A tyrosine on a helix, with arginines and a glutamate close by, was the landmark of this site on the target, an IS116/IS110/IS902 transposase C-terminal domain-containing protein from Actinomycetes. The binder was a 121-residue nanobody. Every structure and effect described here was computed, and none was measured.

Target sequence: MATATTYTLRRLAQRIQALTTEARELEQQITAVLDAHAPQLLQRHGIGPDSAAALLISAGDNPDRMNSEPSFAALCGVSPIEASSGKTRRRRLNRGGDRRANAALYRIALTRSRCDQRTRDYLDRRTAQGLTRREAIRCVKRYIAREIYHLIQQLDLVTQPPATA

Starting nanobody: QVQLQESGGGLEQPGGSLRLSCATSGVTGSIKYMGWYRQAPGKQRELVATFYSSGTILYADFVEGRFTISRDNAKNTVYLQMNGLRPEDTAVYYCHALLDDPEELTLDSYWGQGTQVTVSS

A model of the two together, with the target as the first chain:
């Protein structure tokens, strides 16, 4: 009984370790692909390898949502409709989007809010017009989502898996 | 308000040449890039070539060497010179522009209606 349970737990731990190693190897391959084939994505303000990978994985896992900018915006949780009502606020947080993609957009937006004069000017203007900072950041996230959608479509990243090693 | 108008498509023989042009009107922001996509029957639309505002040019792998994209600096007109045409180049070719409005922080995509290129003998 105790020996069989210990054996089962050891086998599960070994499987988790193997899966973790595989995940790291895939992330390294994705980074190498991005550096080799889509450096324009990594050169955009605030888009590092981890944010780019999260967005590309979300797009690759949801090809049916890559047919239009609005579908991709909804996948990333930044659709304009999601911000307008009390029940919509709750659904905005929990439905129709990929939380990792949304978090990646947020990290990019925060980096740009510190380091990109264009983004700072926009945020200052929109808050002076009456938006909260959170509402203005959401607009920045929508802009970033459009930027990334077009880069993915132009680079055809799904069709060029470069790593043979 | 923004309009893209393609011209120059038509029927051609293998090995022949065509020159597509795309004229823009109604542009009030800046053009981040302009370029060409194509869509063959039963296939997904795919990038052919793009001209970035920085001057950088990107070609799809299948196109490099046979097609040349160029721009008239004064008129926001983009051309695609297609040489060495093959039957697999048969498609509707679409002009695409991505317009950037830095004051409004908007990024809007505009497409032409398409021009048919047919390559057969």
């Amino acid at each position: 009984m105790a020996t069989a349970t210990t054996y089962t737990l050891r086998r599960l731990a070994q499987r988790i370790q193997a899966l973790t190693t595989e995940a790291r190897e895939l992330e390294q391959q994705i980074t190498a692909v991005l550096d080799a084939h889509a450096p324009q994505l990594l050169q955009r303000h605030g888009i590092g390898p981890d944010s780019a990978a999260a967005l590309l994985i979300s797009a690759g896992d949801n090809p049916d949502r890559m047919n239009s900018e609005p579908s991709f915006a909804a996948l990333c949780g930044v659709s304009p409709i999601e911000a307008s009502s009390g029940k919509t606020r709750r659904r905005r947080l929990n439905r129709g989007g990929d939380r990792r993609a949304n978090a990646a957009l947020y990290r990019i937006a925060l980096t740009r809010s510190r380091c990109d004069q264009r983004t700072r000017d926009y945020l200052d203007r929109r808050t002076a017009q009456g938006l909260t900072r959170r509402e203005a950041i959401r607009c920045v996230k929508r802009y970033i989502a459009r930027e990334i959608y077009h880069l993915i479509q132009q680079l055809d990243l799904v069709t060029q898996p470069p790593a043979t090693a | 308000q923004v309009q893209l108008q393609e011209s120059g498509g038509g029927l051609e023989q293998p090995g022949g040449s065509l020159r597509l042009s795309c004229a823009t009107s109604g542009v009030t922001g800046s053009i981040k890039y302009m370029g060409w996509y194509r869509q063959a029957p039963g296939k997904q639309r795919e990038l052919v070539a793009t001209f970035y505002s920085s001057g950088t040019i990107l070609y799809a792998d299948f196109v490099e060497g046979r097609f040349t994209i160029s721009r008239d600096n004064a008129k926001n007109t983009v051309y695609l010179q297609m040489n060495g045409l093959r039957p697999e180049d048969t498609a509707v070719y679409y002009c695409h522009a991505l317009l950037d409005d830095p004051e409004e922080l908007t990024l809007d995509s505009y497409w032409g209606q398409g021009t048919q290129v047919t390559v057969s003998s």

Numbering runs sequentially along each chain and follows no antibody scheme. In the starting model, the binder's CDR3 gathered around that tyrosine, target Y143. Binder L105 and L107 lay against it, while D100 hydrogen-bonded to it and formed a salt bridge with target R118. Further along the helix, binder L98 met target H150, and binder Y33, L47 and Y52 met target Q154. Each round began from the best design so far, the parent sequence.

Round 1 tried I57A, and the variant was predicted to bind far more strongly than the starting nanobody. This CDR2 isoleucine had made no consistent contact with the target, and the alanine only grazed target V158 and T159. The gains appeared elsewhere: binder T50 settled against target L157, binder L58 against target V158, and binder Y33 against target H150. Removing a bulky, branched side chain may have let CDR2 sit closer to the target loop that follows the helix. I57A was carried forward.

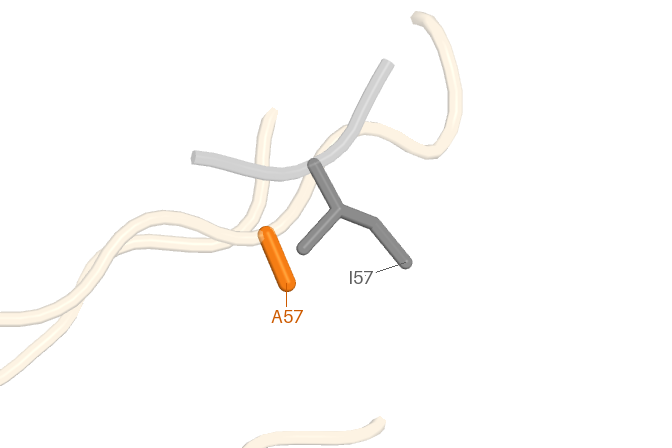
I57A is shown with the old side chain gray and the new one orange; target residues, blue in the close-ups, are too distant to be drawn here. Dashes in these pictures mark polar contacts in a single prediction; the description keeps to bonds found in a majority of the models.

In round 2, L107F against the parent sequence came out far weaker in predicted binding. The CDR3 leucine had rested on target Y143, R146 and E147, where an aromatic ring and the carbon stems of charged residues can offer a small nonpolar surface. With phenylalanine, the binder could not be placed reliably. A rigid ring probably fitted that surface poorly, though there were no trustworthy new contacts to check.

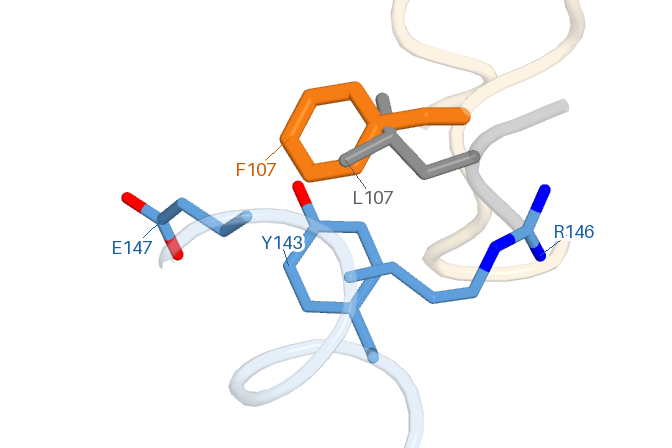
L107F on the binder is shown beside target Y143, R146 and E147.

With L107Y in round 3, the modelled binder held the target far less firmly. Tyrosine offered a hydroxyl that might in principle have paired with target R146 or E147, but again no dependable complex emerged. As with phenylalanine, the likely problem was the loss of the leucine's fit beside target Y143.

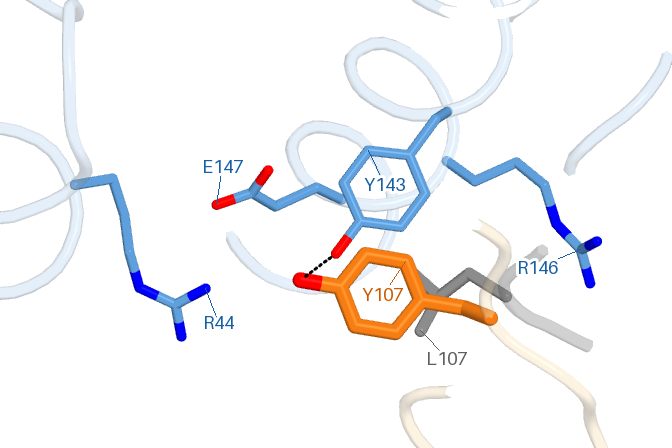
L107Y is shown with target R44, Y143, R146 and E147.

Round 4 put L105Y+L107V on the binder, and predicted affinity fell sharply relative to the parent sequence. Binder L105 had been nestled among target R118, Y122, V140 and Y143, with L107 also leaning on that last tyrosine. Once one leucine was enlarged and the other shortened, the binding arrangement became uncertain. This round alone could not divide the blame between them.

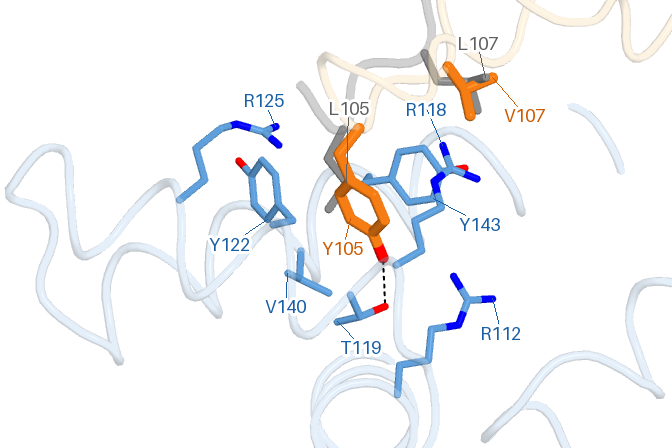
L105Y+L107V is shown with target residues including R118, Y122, V140 and Y143.

The affinity prediction for L58Y, in round 5, was a decline from the parent sequence. The CDR2 leucine had touched target L157, V158 and T159, and tyrosine kept L157 and T159 but let go of V158. Binder L47 also parted from target Q154 and binder T50 from target L157, and a backbone hydrogen bond between binder F67 and target Q160 disappeared. The larger ring may have nudged this end of the target away.

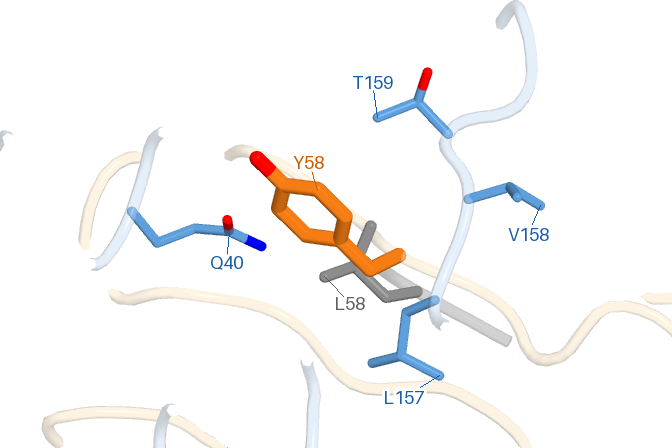
L58Y is shown near target Q40, L157, V158 and T159.

The A57T+L105F variant of round 6 was expected to bind far more weakly than the parent sequence. Threonine, like alanine, only brushed target V158 and T159, while phenylalanine kept the leucine's partners and added target T119. Binder T50 shifted from target L157 to Q154, and binder F67 lost its backbone bond to target Q160. These contacts did not explain so large a drop. Renewed branching at 57 or crowding at 105 was plausible, but neither replacement was tested alone.

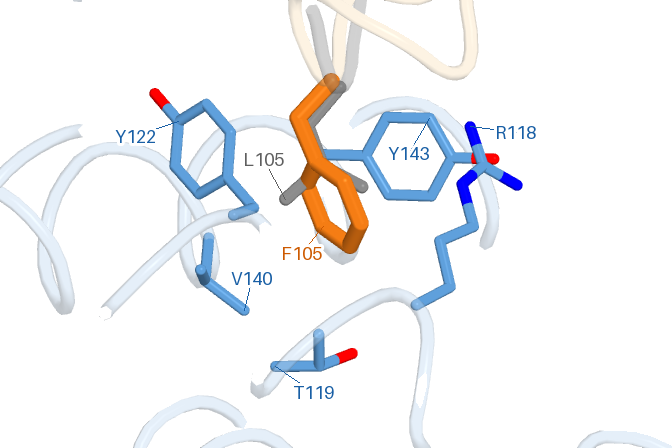
L105F is shown among target R118, T119, Y122, V140 and Y143.

Round 7 compared L98A with the parent sequence, and predicted binding was about equivalent. The CDR3 leucine had leaned on target H150, which alanine scarcely reached. Binder Y33 lost hydrogen bonds to target H150 and Q154, and binder L47 came away from Q154. However, binder L107 picked up contact with target H150, which may have compensated. The replacement was not kept.

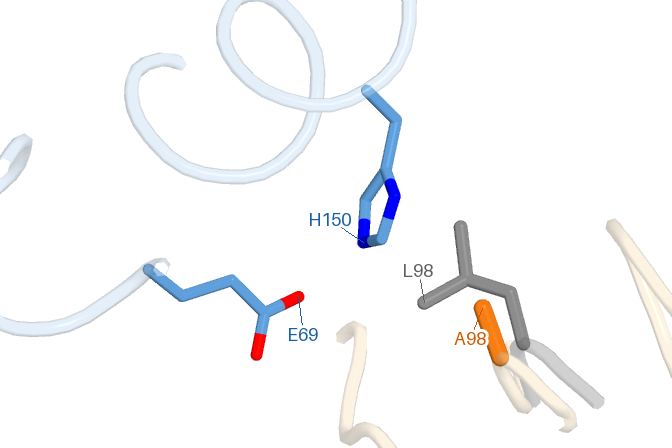
L98A is shown with target E69 and H150.

With T106V in round 8, the binder was computed to hold the target about as firmly. This CDR3 position lay between L105 and L107, yet it only skimmed target Y143 as either residue. Trading a hydroxyl for a methyl apparently mattered little so far out on the edge, even though binder T50 lost touch with target L157. Threonine stayed.

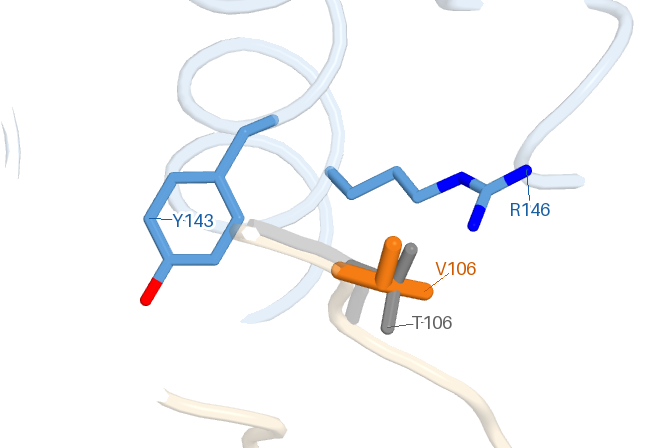
T106V is shown next to target Y143 and R146.

Round 9 placed L58Q on the binder, and predicted affinity roughly matched the parent sequence. Glutamine lay against target L157 and V158 but gave up T159, and binder T50 again left target L157. A neutral side chain of similar size seemed able to do most of the leucine's job despite its polar tip. With no gain, the parent sequence was unchanged.

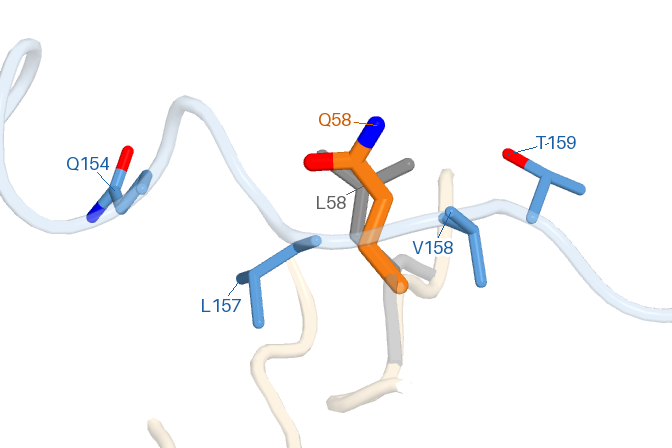
L58Q is shown with target Q154, L157, V158 and T159.

For L107R in round 10, the computed affinity showed a steep decline. The leucine's contacts with target Y143, R146 and E147 gave way to a complex too uncertain to interpret. Arginine could conceivably have paired with target E147, but it also brought a long, positive side chain close to target R146. Since the uncharged rings had fared badly too, poor shape was at least as likely a cause as repulsion.

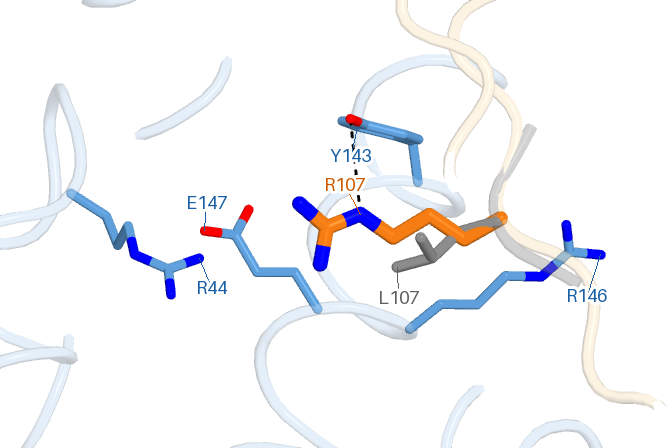
L107R is shown beside target R44, Y143, R146 and E147.

In round 11, the K32Y+S53D variant was predicted to bind more strongly than the parent sequence. Binder K32, in CDR1, had held its positive charge near target R44. Tyrosine removed that mismatch, hydrogen-bonded to target R44 and E147, and lay against both of them and L151. In CDR2, S53 had lacked a regular partner, whereas aspartate formed a salt bridge with target R44.

The binder also shifted, bringing its T50 to target Q154 and its Y52 to target Q40. In exchange, binder T50 and L58 left target L157, and binder Y33 lost its hydrogen bond to target H150. Both replacements plausibly made a better setting for the target arginine, though their separate shares were unknown. They joined I57A in the parent sequence.

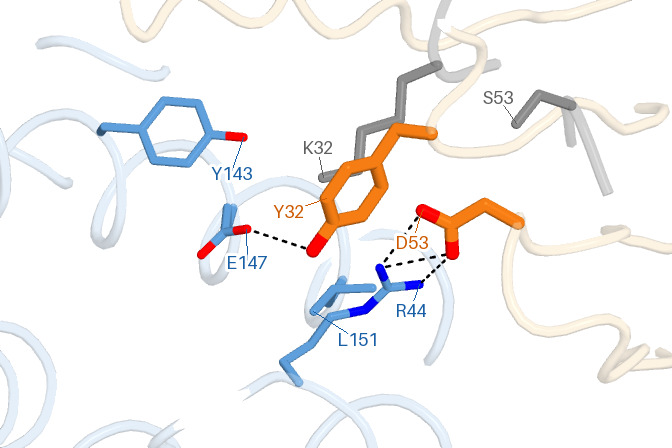
K32Y+S53D is shown with target R44, Y143, E147 and L151.

Round 12 set L98T against this new parent sequence, and predicted binding was far weaker. Threonine hardly reached target H150, and hydrogen bonds from binder T50 to target Q154 and from binder S54 to target Q43 were lost. Shortening alone was an unconvincing explanation, because alanine had been tolerated. Threonine's polar, branched shape may have disturbed the base of CDR3, or the shifted binder may have depended more on the leucine.

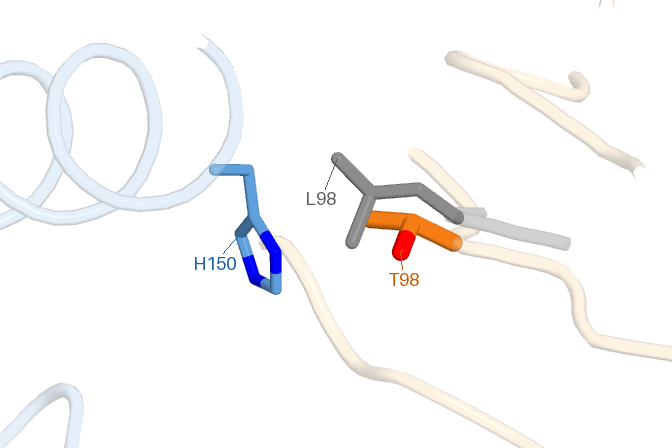
L98T is shown beside target H150.

With Y52H in round 13, the modelled binder held the target more firmly. The CDR2 tyrosine had contacted target Q40 and L151 and hydrogen-bonded to Q154. Histidine gave up L151, kept the others and added a hydrogen bond to target R44. The binder moved again: its Y32 gained a backbone hydrogen bond with target R44, its L58 returned to target L157, and its Y59 paired backbone to backbone with target V158. The smaller polar ring probably allowed a closer fit around the arginine. Y52H was carried forward.

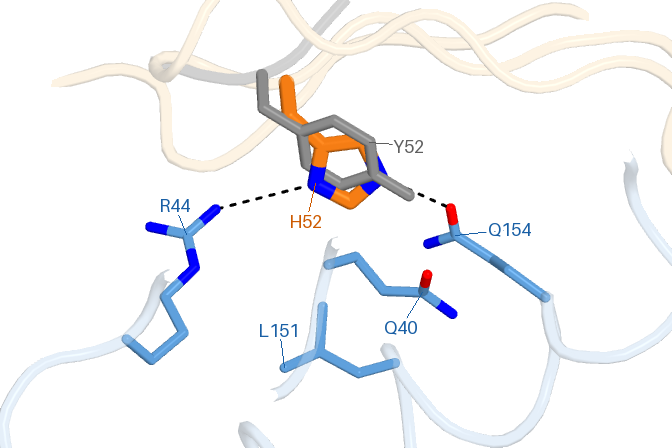
Y52H is shown among target Q40, R44, L151 and Q154.

Round 14 introduced Y33I, and predicted affinity decreased relative to the parent sequence. The CDR1 tyrosine had spanned target H150 and Q154, where isoleucine made only glancing contact. Binder Y32 lost its backbone bond with target R44 and its contact with target L151, and binder H52 lost its bond to R44 as well. The flat ring seemed both to cover the helix and to support its neighbours.

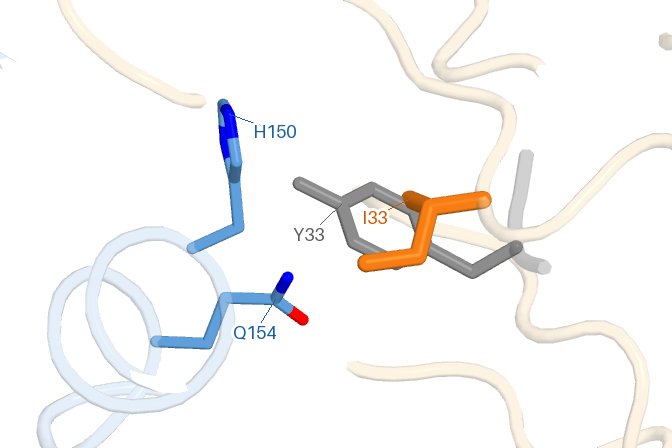
Y33I is shown with target H150 and Q154.

The affinity forecast for L58K, in round 15, was a large decline. The leucine by then touched target Q40, L157 and T159, whereas lysine touched L157 and V158. Binder T50 regained target L157, but binder H52 left target Q40, and binder Y32 lost target L151 and its backbone bond with R44. Neutral glutamine had been tolerated, so lysine's charge or length may have been responsible, although glutamine was tested on an earlier parent sequence.

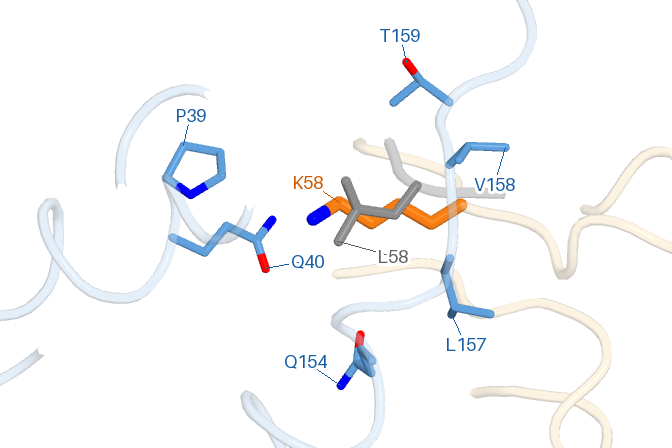
L58K is shown near target P39, Q40, Q154, L157, V158 and T159.

The P102E variant of round 16 was expected to bind on a par with the parent sequence. Proline and glutamate both rested against target R118 from CDR3, and binder D100 added packing against target Y143. No salt bridge appeared for the glutamate, which may explain why putting an acid beside an arginine brought no benefit. Proline was retained.

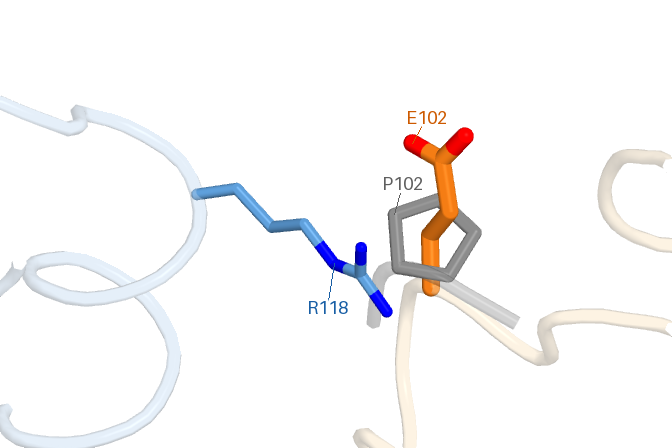
P102E is shown beside target R118.

In round 17, L107V alone against the parent sequence gave far weaker predicted binding. Valine kept target Y143 and R146 and made a backbone hydrogen bond with R146, but no longer reached E147. Binder T106 also bonded to target R146, and binder Y33 met target L151. Meanwhile, binder Y32 lost its hydrogen bonds to target R44 and E147 and its contact with L151. The shorter side chain may have drawn CDR3 inward at the expense of CDR1, so the leucine stayed.

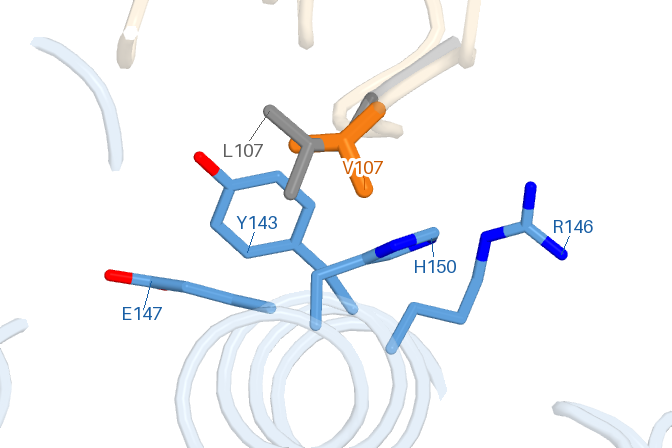
L107V is shown with target Y143, R146, E147 and H150.

The best design overall came from round 13 and carried K32Y+Y52H+S53D+I57A. Its interface was modelled with confidence, and it was predicted to bind far better than the starting nanobody.

Final sequence: QVQLQESGGGLEQPGGSLRLSCATSGVTGSIYYMGWYRQAPGKQRELVATFHDSGTALYADFVEGRFTISRDNAKNTVYLQMNGLRPEDTAVYYCHALLDDPEELTLDSYWGQGTQVTVSS

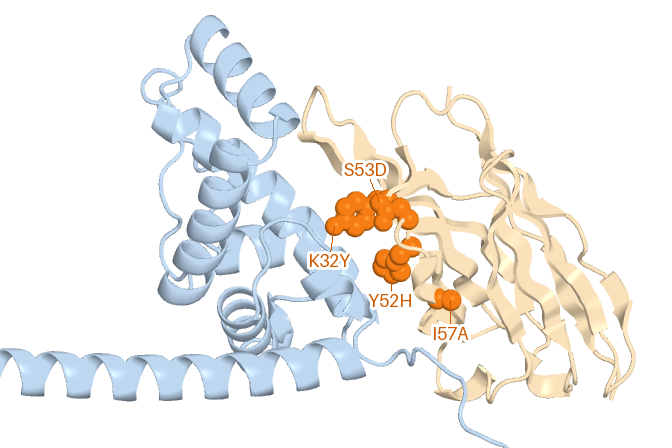
The whole final complex is shown with the target pale blue, the binder pale orange, and the side chains of K32Y, Y52H, S53D and I57A as orange spheres.

Taken together, the predictions favored a binder that surrounded target Y143 with leucines at 105 and 107, while the acidic binder residues D100 and E104 paired with target R118 and R125. Around target R44, they favored hydrogen-bonding rings and a negative charge, supplied by binder Y32 and D53 as a pair and then by H52. Near target H150 and Q154, they preferred an aromatic ring at binder position 33, with leucine the safest choice at 98. By the target loop from L157 to T159, they favored a small residue at binder position 57 and a medium-sized, uncharged one at 58.

The binder replacements they argued against were aromatic, positive or shorter side chains at 107, tyrosine or lysine at 58, threonine at 98 and isoleucine at 33. Aromatics at 105 were suspect, though only tried alongside other changes, and the replacements at 102 and 106 made little predicted difference.